The target is an excisionase-family DNA-binding domain from Bacillota.

Target sequence: MNIEEAIKNKVSEAITQGLEIELNKLVNSLNTISSALKKANEDISLYTVEEVSKILKSNPNTIYSLIREGKLQALKLGRYKIPHYELDRFLRDNLGQDLSEYIG

Starting nanobody, numbered sequentially along the chain: QVQLVETGGGLVQPGGSLKLSCAASGSTSSLEFIGWYRQAPGKQRELVATMFDDGSILSEDSVKGRFTISRDNAKNTVYLQMNSLKPEDTAVYYCNAFDFDAPNPNYWGQGTQVTVSS

Computed backbone of the complex, before any changes:
């Protein structure tokens, strides 16, 4: 192997390493973007009272009582719909609370 | 105002069937759902099955495949067909209706006894 071939091999290795570093950065950025898009799509999902009843393992009387008292915000789109972000907020805000008074 | 009248309860052997009826009268067009709860002695009242005004159904896992809720809109009546009855199904069965906009949104019938015993 002559000196010219050794130089070409070292330049090729440096380029390959640089490309691998930049590809890893791109993959990480794409994973971050993919996770943010998935979360945004989940945040805009709407649930029916039936679906919320199943999630909370409660009867629909309880869910409607929470809506009537303003504890759970809902949109009236024919039937009441509860956004995912509101259900998430409700669960976070009421950890450790006794909500038995809303059982119908 | 909504009035609910249950019929169809009784004594039945294990494995038997009963069909409960709940006749609704009064201002029924705004009901969010109508269905059935039950209360066994010494236990809390629990949901059995309910039907929302769009026809969707919510039922307890322990009765799925055995109990079927249905509605006859012409008669304003909701039915609970109970098949493969077990002693643990013994309870007072109550009709329940919910009107979100009413001052007192829950309506209850007086209940009908179902007893599953050999």
């Amino acid at each position: 192997m002559n000196i010219e071939e050794a130089i070409k091999n070292k330049v090729s290795e440096a380029i390959t390493q640089g490309l691998e570093i930049e590809l890893n950065k791109l993959v990480n950025s794409l994973n971050t973007i993919s996770s943010a898009l998935k979360k945004a799509n989940e945040d805009i999902s709407l649930y029916t009272v039936e679906e919320v009843s199943k999630i909370l393992k409660s009867n629909p009387n309880t869910i409607y009582s929470l809506i009537r008292e303003g504890k759970l915000q809902a949109l009236k789109l024919g039937r009441y719909k509860i956004p995912h972000y509101e259900l998430d907020r409700f669960l976070r805000d009421n950890l450790g609370q006794d909500l038995s008074e809303y059982i119908g | 105002q909504v009035q609910l009248v249950e019929t169809g309860g009784g004594l039945v052997q294990p494995g038997g069937s009963l069909k409960l009826s709940c006749a609704a009268s009064g201002s029924t067009s705004s009901l969010e759902f109508i269905g059935w709860y039950r209360q066994a002695p010494g236990k809390q009242r629990e949901l059995v099955a309910t039907m929302f005004d769009d026809g969707s159904i919510l039922s307890e896992d322990s009765v799925k495949g055995r109990f079927t809720i249905s509605r006859d809109n012409a008669k304003n009546t909701v039915y609970l067909q109970m098949n493969s009855l077990k002693p643990e199904d013994t309870a007072v069965y109550y009709c329940n209706a919910f009107d979100f906009d009413a001052p007192n949104p829950n309506y209850w019938g007086q209940g009908t006894q179902v007893t599953v015993s050999s």

All structures and binding effects here are model predictions, so experiments could show something different.

## Variant 1

The starting nanobody is the baseline until a variant improves on it. In p.Ile34Met/p.Leu58Tyr, the binder's Ile34 (CDR1) has no stable target contact to lose, while Leu58 (CDR2) rests against target Lys54 and Pro60. With both mutations in place, the binder is predicted to roughly match the baseline, so neither is kept. Its placement on the target is uncertain, leaving the new contacts unknown.

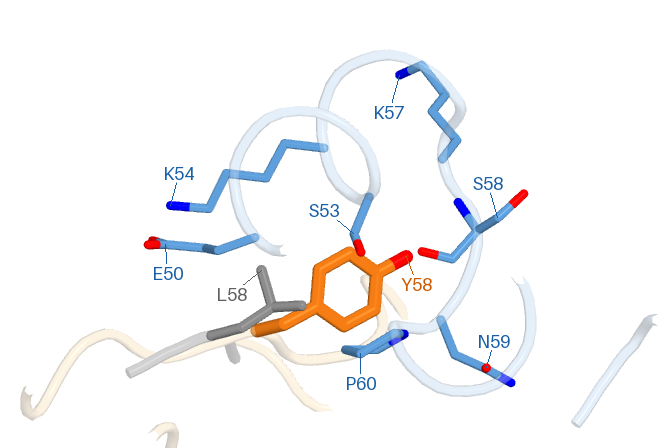
p.Leu58Tyr near target Lys54 and Pro60, with the old side chain gray, the new one orange and target residues blue. Dashes in these pictures mark polar contacts in a single prediction; the discussion ignores those that don't recur across predictions.

## Variant 2

p.Phe52Lys/p.Phe100Glu replaces two aromatics. Phe52 (CDR2) lies against target Glu50 and Pro60. Phe100 (CDR3) touches target Tyr64, Ile67, Arg68 and Tyr80, and its backbone hydrogen-bonds to Arg68. Compared with the baseline, this binder shows a predicted loss of affinity. No reliable pose emerges. Although each new charge complements a nearby target residue, that may not repay the lost nonpolar surface.

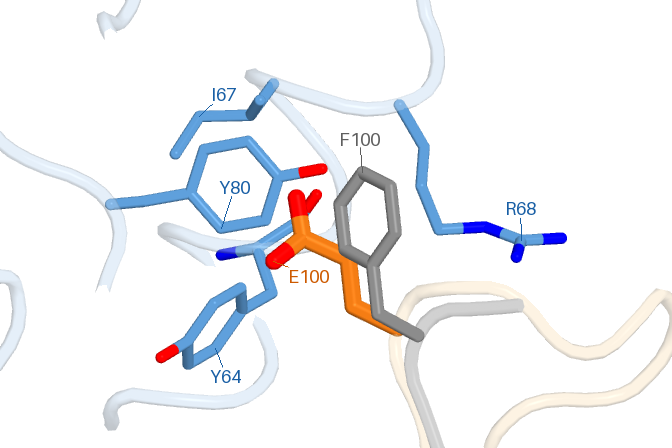
p.Phe100Glu overlaid on the earlier pose, with target Tyr64, Ile67, Arg68 and Tyr80.

## Variant 3

p.Leu58Lys/p.Asn106Tyr alters the leucine beside target Lys54 and Pro60, along with a CDR3 asparagine that hydrogen-bonds to target Asn61. Introduce both and the modelled result is a decline in binding. The pose is unresolved, but repulsion from target Lys54 or loss of the amide's hydrogen bond could be responsible.

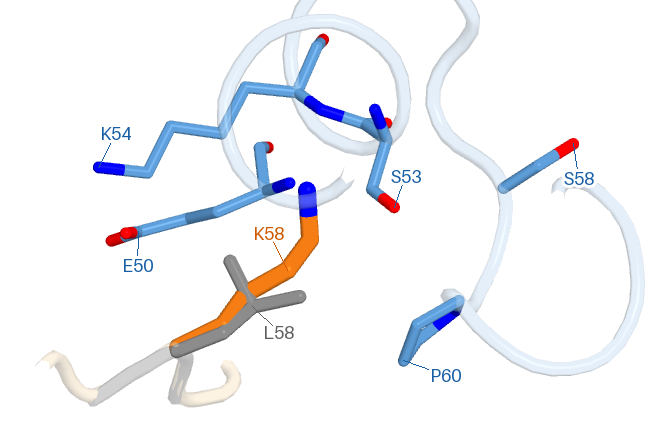
p.Leu58Lys overlaid on the earlier pose, near target Lys54 and Pro60.

## Variant 4

p.Phe52Asn/p.Pro105Glu removes the ring against target Glu50 and Pro60, and a CDR3 proline that touches target Arg68. The prediction for this pair: it seems to hurt binding. Without a dependable structure, plausible causes are less coverage of target Pro60 and a floppier CDR3.

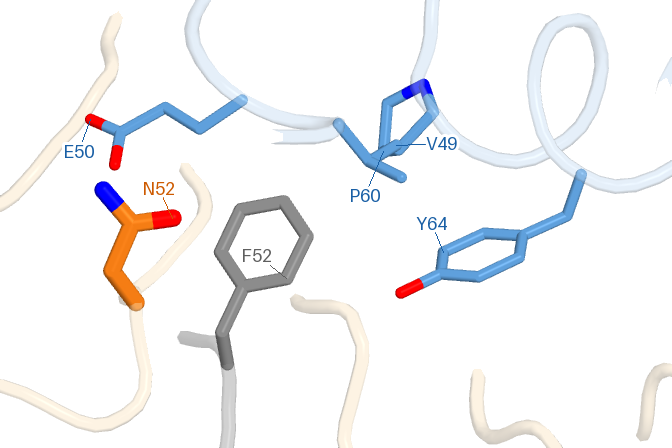
p.Phe52Asn overlaid on the earlier pose, near target Glu50 and Pro60.

## Variant 5

p.Glu32Phe/p.Asp53Trp swaps two acids for aromatics. Glu32 (CDR1) and Asp53 (CDR2) both form salt bridges with target Arg79. Glu32 also bonds to that arginine through a backbone hydrogen bond, and touches and hydrogen-bonds to target Tyr64. With these mutations, the binder is expected to underperform the baseline. Its pose is uncertain, but neither ring can balance the arginine's charge, which may explain the loss.

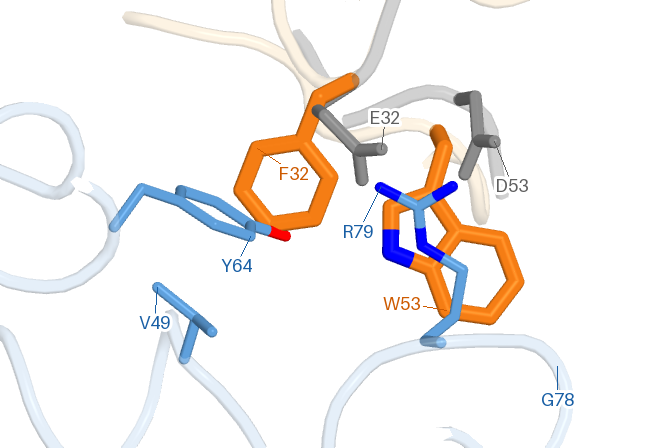
p.Glu32Phe/p.Asp53Trp overlaid on the earlier pose, near target Tyr64 and Arg79.

## Variant 6

In p.Ile57Arg/p.Phe98Val, the original Ile57 (CDR2) only grazes target Glu50, while Phe98 (CDR3) leans on target Tyr64. Relative to the baseline, computed affinity falls. The model cannot place this binder with confidence. Valine may be too short to cover the tyrosine, though the arginine could also contribute.

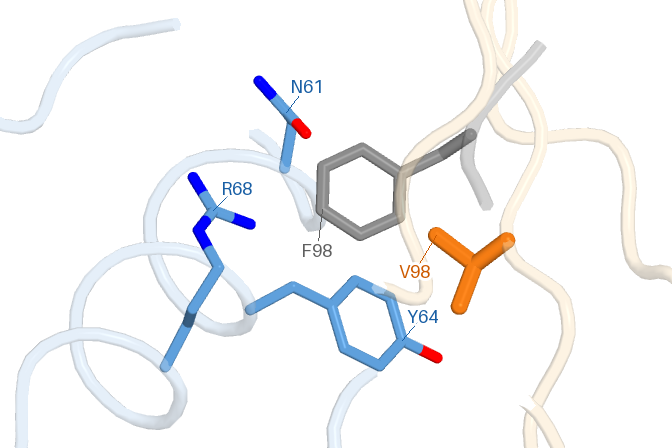
p.Phe98Val near target Asn61, Tyr64 and Arg68.

## Variant 7

p.Leu58Asn/p.Asp99Lys changes the leucine against target Lys54 and Pro60, and a CDR3 aspartate that brushes target Arg68. Making both changes brings a predicted decline in binding. No trustworthy pose results. Asparagine offers less nonpolar surface, and a lysine near target Arg68 might be repelled.

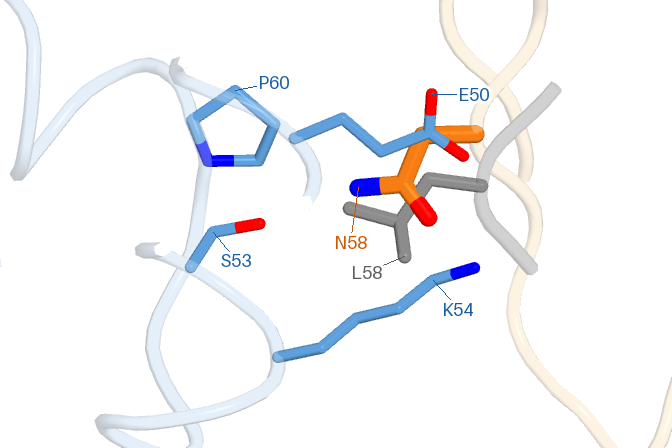
p.Leu58Asn near target Lys54 and Pro60.

## Variant 8

p.Ile34Met/p.Asp54Thr changes a CDR1 and a CDR2 residue, neither of which holds a stable target contact. The model's verdict on the pair: it seems to help binding greatly. This variant becomes the baseline.

Met34 still has no steady partner, but Thr54 touches and hydrogen-bonds to target Glu50. The pose also shifts. The binder's framework Tyr37 gives up its close fit against target Asn59 and meets target Gly104, hydrogen-bonding to its backbone. Binder Glu32 now rests against target Arg79, and Leu58 loosens from target Lys54 and Pro60.

Replacing an acid near target Glu50 with a neutral hydrogen-bond donor plausibly turns repulsion into attraction. Met34 brought no gain alongside Tyr58 in variant 1, which points toward Thr54, but neither mutation is tested alone.

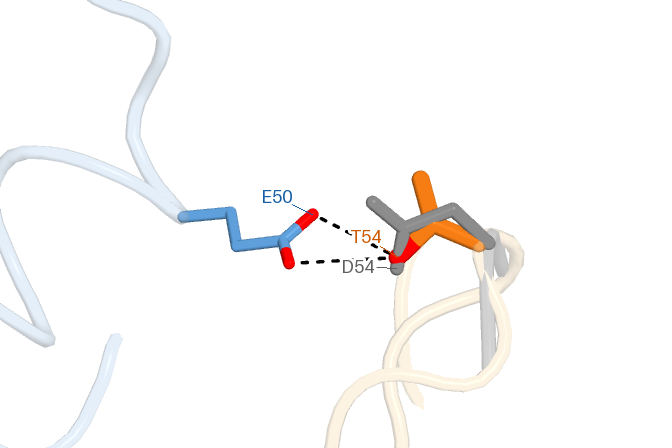
p.Asp54Thr beside target Glu50, with the old binder overlaid on the new pose.

## Variant 9

p.Phe98Ile/p.Asn106Thr alters the CDR3 residues that lean on target Tyr64 and hydrogen-bond to target Asn61, respectively. With both in place, the binder is predicted to bind less well than the baseline. Ile98 still reaches Tyr64, but Thr106 merely skims target Asn61 and Arg68. Binder Tyr37 also loses its hydrogen bond to target Gly104. Threonine may be too short to replace the amide, though the isoleucine could share the blame.

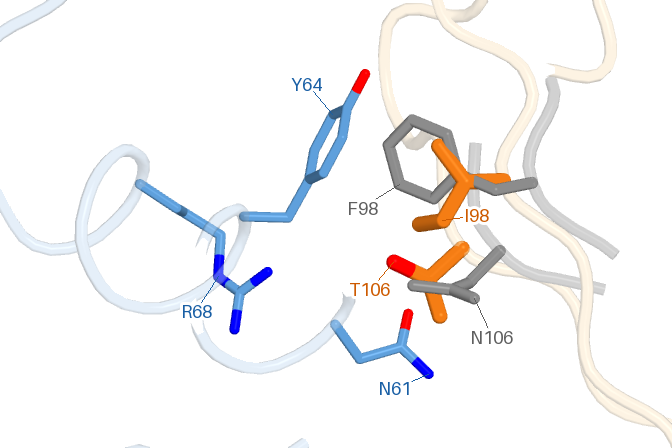
p.Phe98Ile/p.Asn106Thr near target Asn61, Tyr64 and Arg68.

## Variant 10

p.Phe52Tyr/p.Phe100Tyr adds a hydroxyl to each ring. Phe52 touches target Glu50 and Pro60. In the shifted pose, Phe100 lies against target Gly78 and Arg79, with a backbone hydrogen bond to Lys76. Compared with the baseline, predicted affinity is essentially unchanged, and the mutations are not kept. Both tyrosines preserve those contacts, and Tyr52 adds a hydrogen bond to target Ser53. The rings probably matter most, since a new hydrogen bond may only replace one to water.

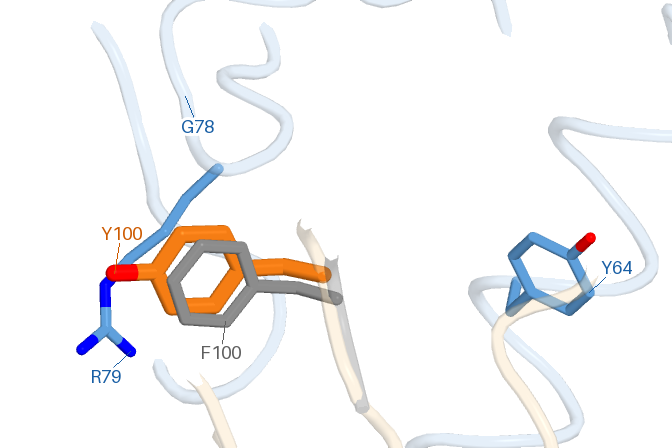
p.Phe100Tyr near target Tyr64, Gly78 and Arg79.

## Variant 11

In p.Ile57Thr/p.Phe100Trp, the original Ile57 hydrogen-bonds through its backbone to target Lys54, and Phe100 engages target Lys76, Gly78 and Arg79. Introduce the pair and modelled binding improves, making this the new baseline.

Thr57 keeps the backbone bond. Trp100 still lies against target Gly78 and Arg79, but without the bond to Lys76. The contacts alone do not explain the gain. A broader ring may cover the glycine and arginine better, or threonine may suit its polar surroundings.

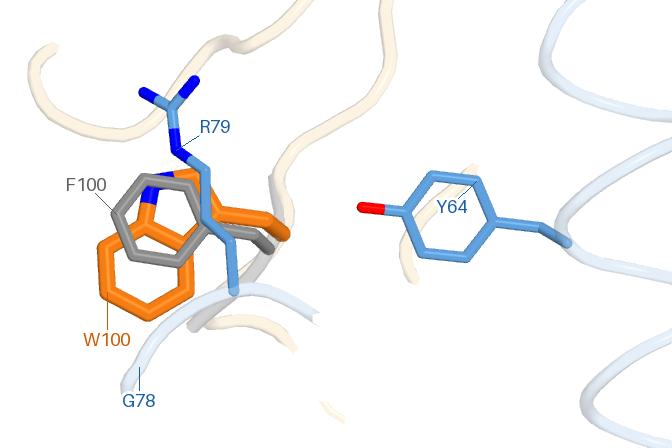
p.Phe100Trp near target Tyr64, Gly78 and Arg79.

## Variant 12

p.Thr54Arg/p.Phe98Ile replaces the threonine bonded to target Glu50 and the ring against target Tyr64. The computed assessment: the pair seems to hurt binding severely. Arg54 finds no stable partner, despite a charge that complements Glu50, while Ile98 touches target Asn61 and Tyr64. The binder's framework Tyr37 and Leu47 lose target Gly104 and Asn59, respectively. Arginine may be too long for a site that suits threonine, although Ile98 was also in the weaker variant 9.

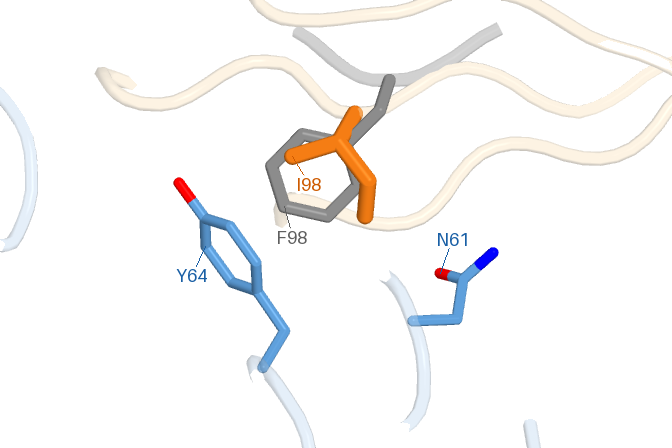
p.Phe98Ile near target Asn61 and Tyr64.

## Variant 13

p.Phe52Gln/p.Thr54Val changes two CDR2 residues that meet target Glu50, with Phe52 also covering target Pro60. Carrying both, the binder is predicted to fall far short of the baseline. Its pose is unreliable. Valine has threonine's shape but no hydroxyl, and glutamine has no ring, so either loss could be costly.

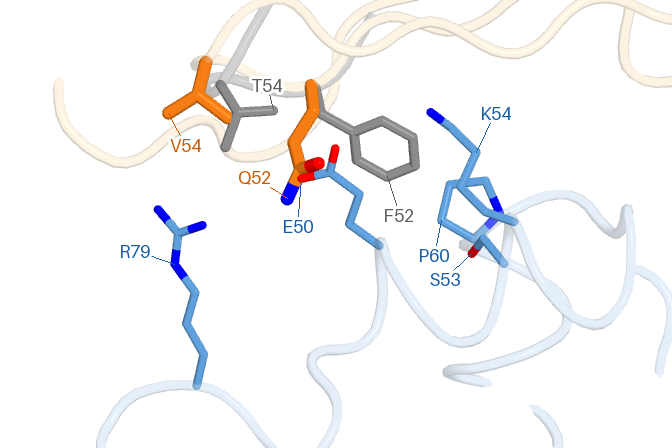
p.Phe52Gln/p.Thr54Val overlaid on the earlier pose, near target Glu50 and Pro60.

## Variant 14

In p.Glu32His/p.Asp53Glu, the original Glu32 hydrogen-bonds to target Tyr64 and touches both it and Arg79, while Asp53 forms a salt bridge with Arg79. Against the baseline, this binder shows a large predicted loss of affinity, and its placement is uncertain. Position 53 stays acidic, so the cause may be its extra length or the missing carboxylate at position 32.

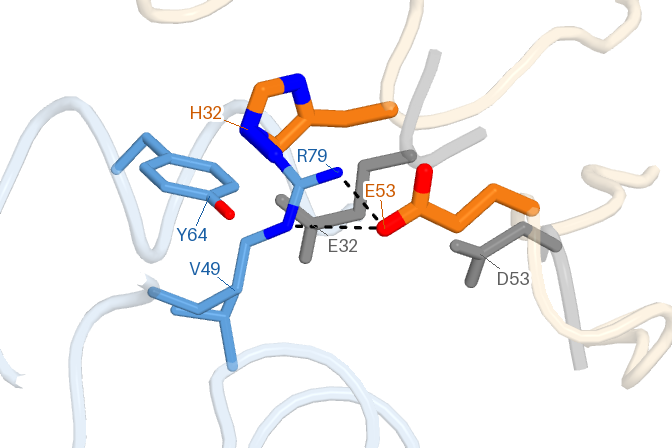
p.Glu32His/p.Asp53Glu near target Tyr64 and Arg79.

## Variant 15

p.Thr54Lys/p.Ser56Ala removes two CDR2 hydroxyls. Both residues hydrogen-bond to target Glu50, and Ser56 also bonds to target Lys54. Together the mutations give a steep decline in modelled binding, with no dependable pose. As in variant 12, a positive charge appears to be a poor substitute for a short hydrogen-bond donor, though losing the serine may matter as much.

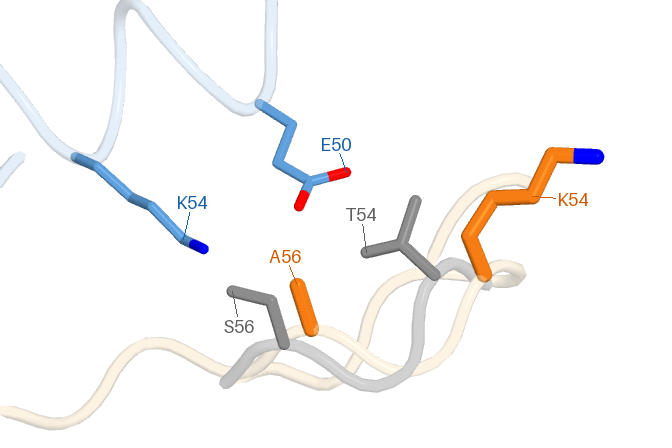
p.Thr54Lys/p.Ser56Ala near target Glu50 and Lys54.

## Variant 16

p.Glu32Asn/p.Trp100Phe shortens the residue spanning target Tyr64 and Arg79, and shrinks the ring against target Gly78 and Arg79. The prediction here: the pair seems to weaken binding greatly. The pose is unresolved. Phe100 was present in the much-improved variant 8, so the shorter, uncharged Asn32 is the likelier cause, though it is not isolated.

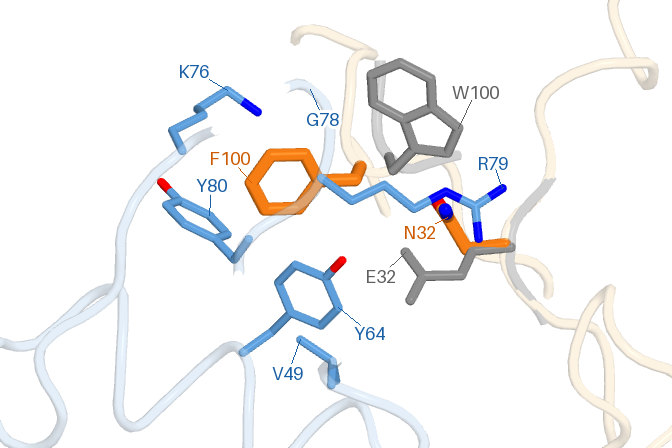
p.Glu32Asn/p.Trp100Phe overlaid on the earlier pose, near target Tyr64, Gly78 and Arg79.

## Variant 17

p.Phe33Val/p.Asp53Gln replaces the CDR1 ring that covers target Pro60, Asn61 and Tyr64, and the acid paired with target Arg79. With these in place, the binder is expected to underperform the baseline by a wide margin. No credible pose is found. Valine probably leaves a gap, and glutamine cannot form a salt bridge.

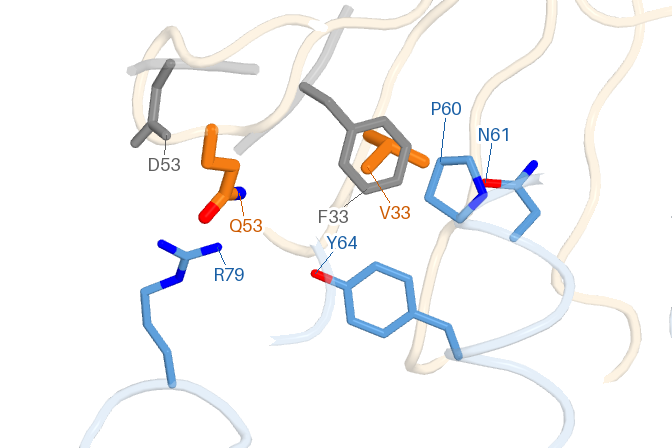
p.Phe33Val/p.Asp53Gln near target Pro60, Asn61, Tyr64 and Arg79.

## Variant 18

p.Phe33Val/p.Asp53Tyr changes the same ring and acid, this time offering target Arg79 an aromatic neighbor. In comparison to the baseline, computed affinity drops sharply, and the pose is again uncertain. Tyrosine can stack with arginine, but any such benefit seems insufficient. Because this variant and the previous one share Val33, the separate cost of losing Asp53 is unknown.

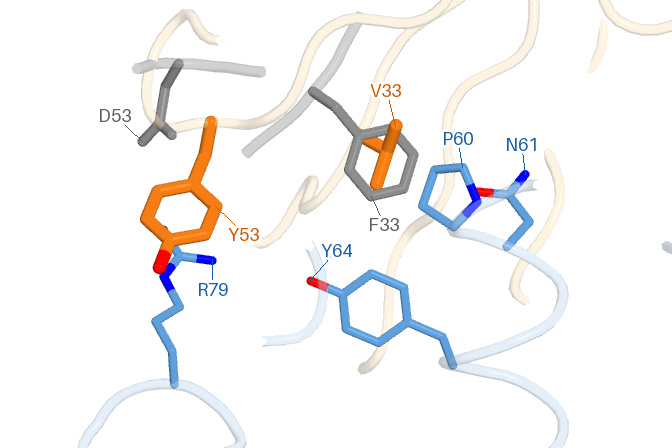
p.Phe33Val/p.Asp53Tyr near target Pro60, Asn61, Tyr64 and Arg79.

## Variant 19

p.Glu32Asn/p.Leu58Asp alters the glutamate against target Tyr64 and Arg79, and a leucine that now only brushes target Ser53, Lys54, Ser58, Asn59 and Pro60. Introduce both and predicted binding declines heavily, leaving no reliable pose. Asn32 recurs from variant 16, which strengthens the suspicion against it, although an added acid near target Glu50 could also hurt.

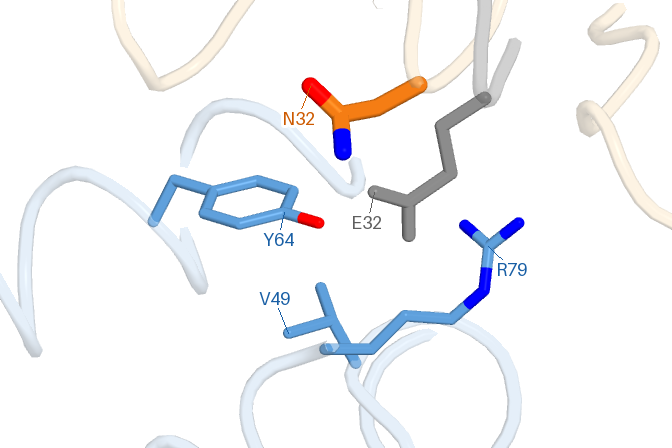
p.Glu32Asn near target Val49, Tyr64 and Arg79.

## What the predictions favor

The best design is variant 11, which carries p.Ile34Met/p.Asp54Thr/p.Ile57Thr/p.Phe100Trp. It is predicted to bind far better than the starting nanobody, and its interface is modelled with confidence.

Final sequence: QVQLVETGGGLVQPGGSLKLSCAASGSTSSLEFMGWYRQAPGKQRELVATMFDTGSTLSEDSVKGRFTISRDNAKNTVYLQMNSLKPEDTAVYYCNAFDWDAPNPNYWGQGTQVTVSS

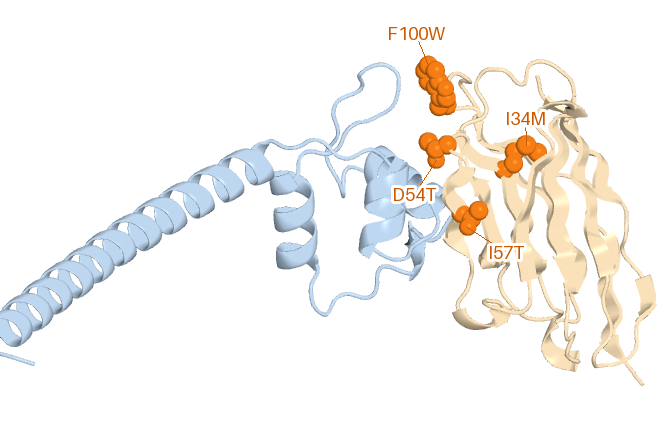
The final complex, with the target pale blue, the binder pale orange and side chains that differ from the start as orange spheres.

Since mutations come in pairs, preferences at single positions are inferences. Around target Glu50 and Lys54, the predictions favor small hydroxyl side chains, namely binder Thr54 and Ser56, supported by the backbone of Thr57.

Aromatic rings supply much of the remaining contact. Binder Phe33 and Phe98 cover target Tyr64, and Phe33 and Phe52 cover target Pro60, with tyrosine apparently tolerated at 52. Position 100 suits a ring against target Gly78 and Arg79, with tryptophan in the best design.

Target Tyr64 and Arg79 appear to want the binder's Glu32 and Asp53 left as they are. Target Asn61 takes hydrogen bonds from binder Asn96, Asn106 and Tyr37, and that framework tyrosine also engages target Asn59 and Gly104.

The predictions argue against shrinking the contact rings, replacing the acids at 32 and 53, or putting a charged or purely nonpolar side chain at 54. They also discourage trading an existing close fit or hydrogen bond for a long charged side chain simply because the target has an opposite charge nearby.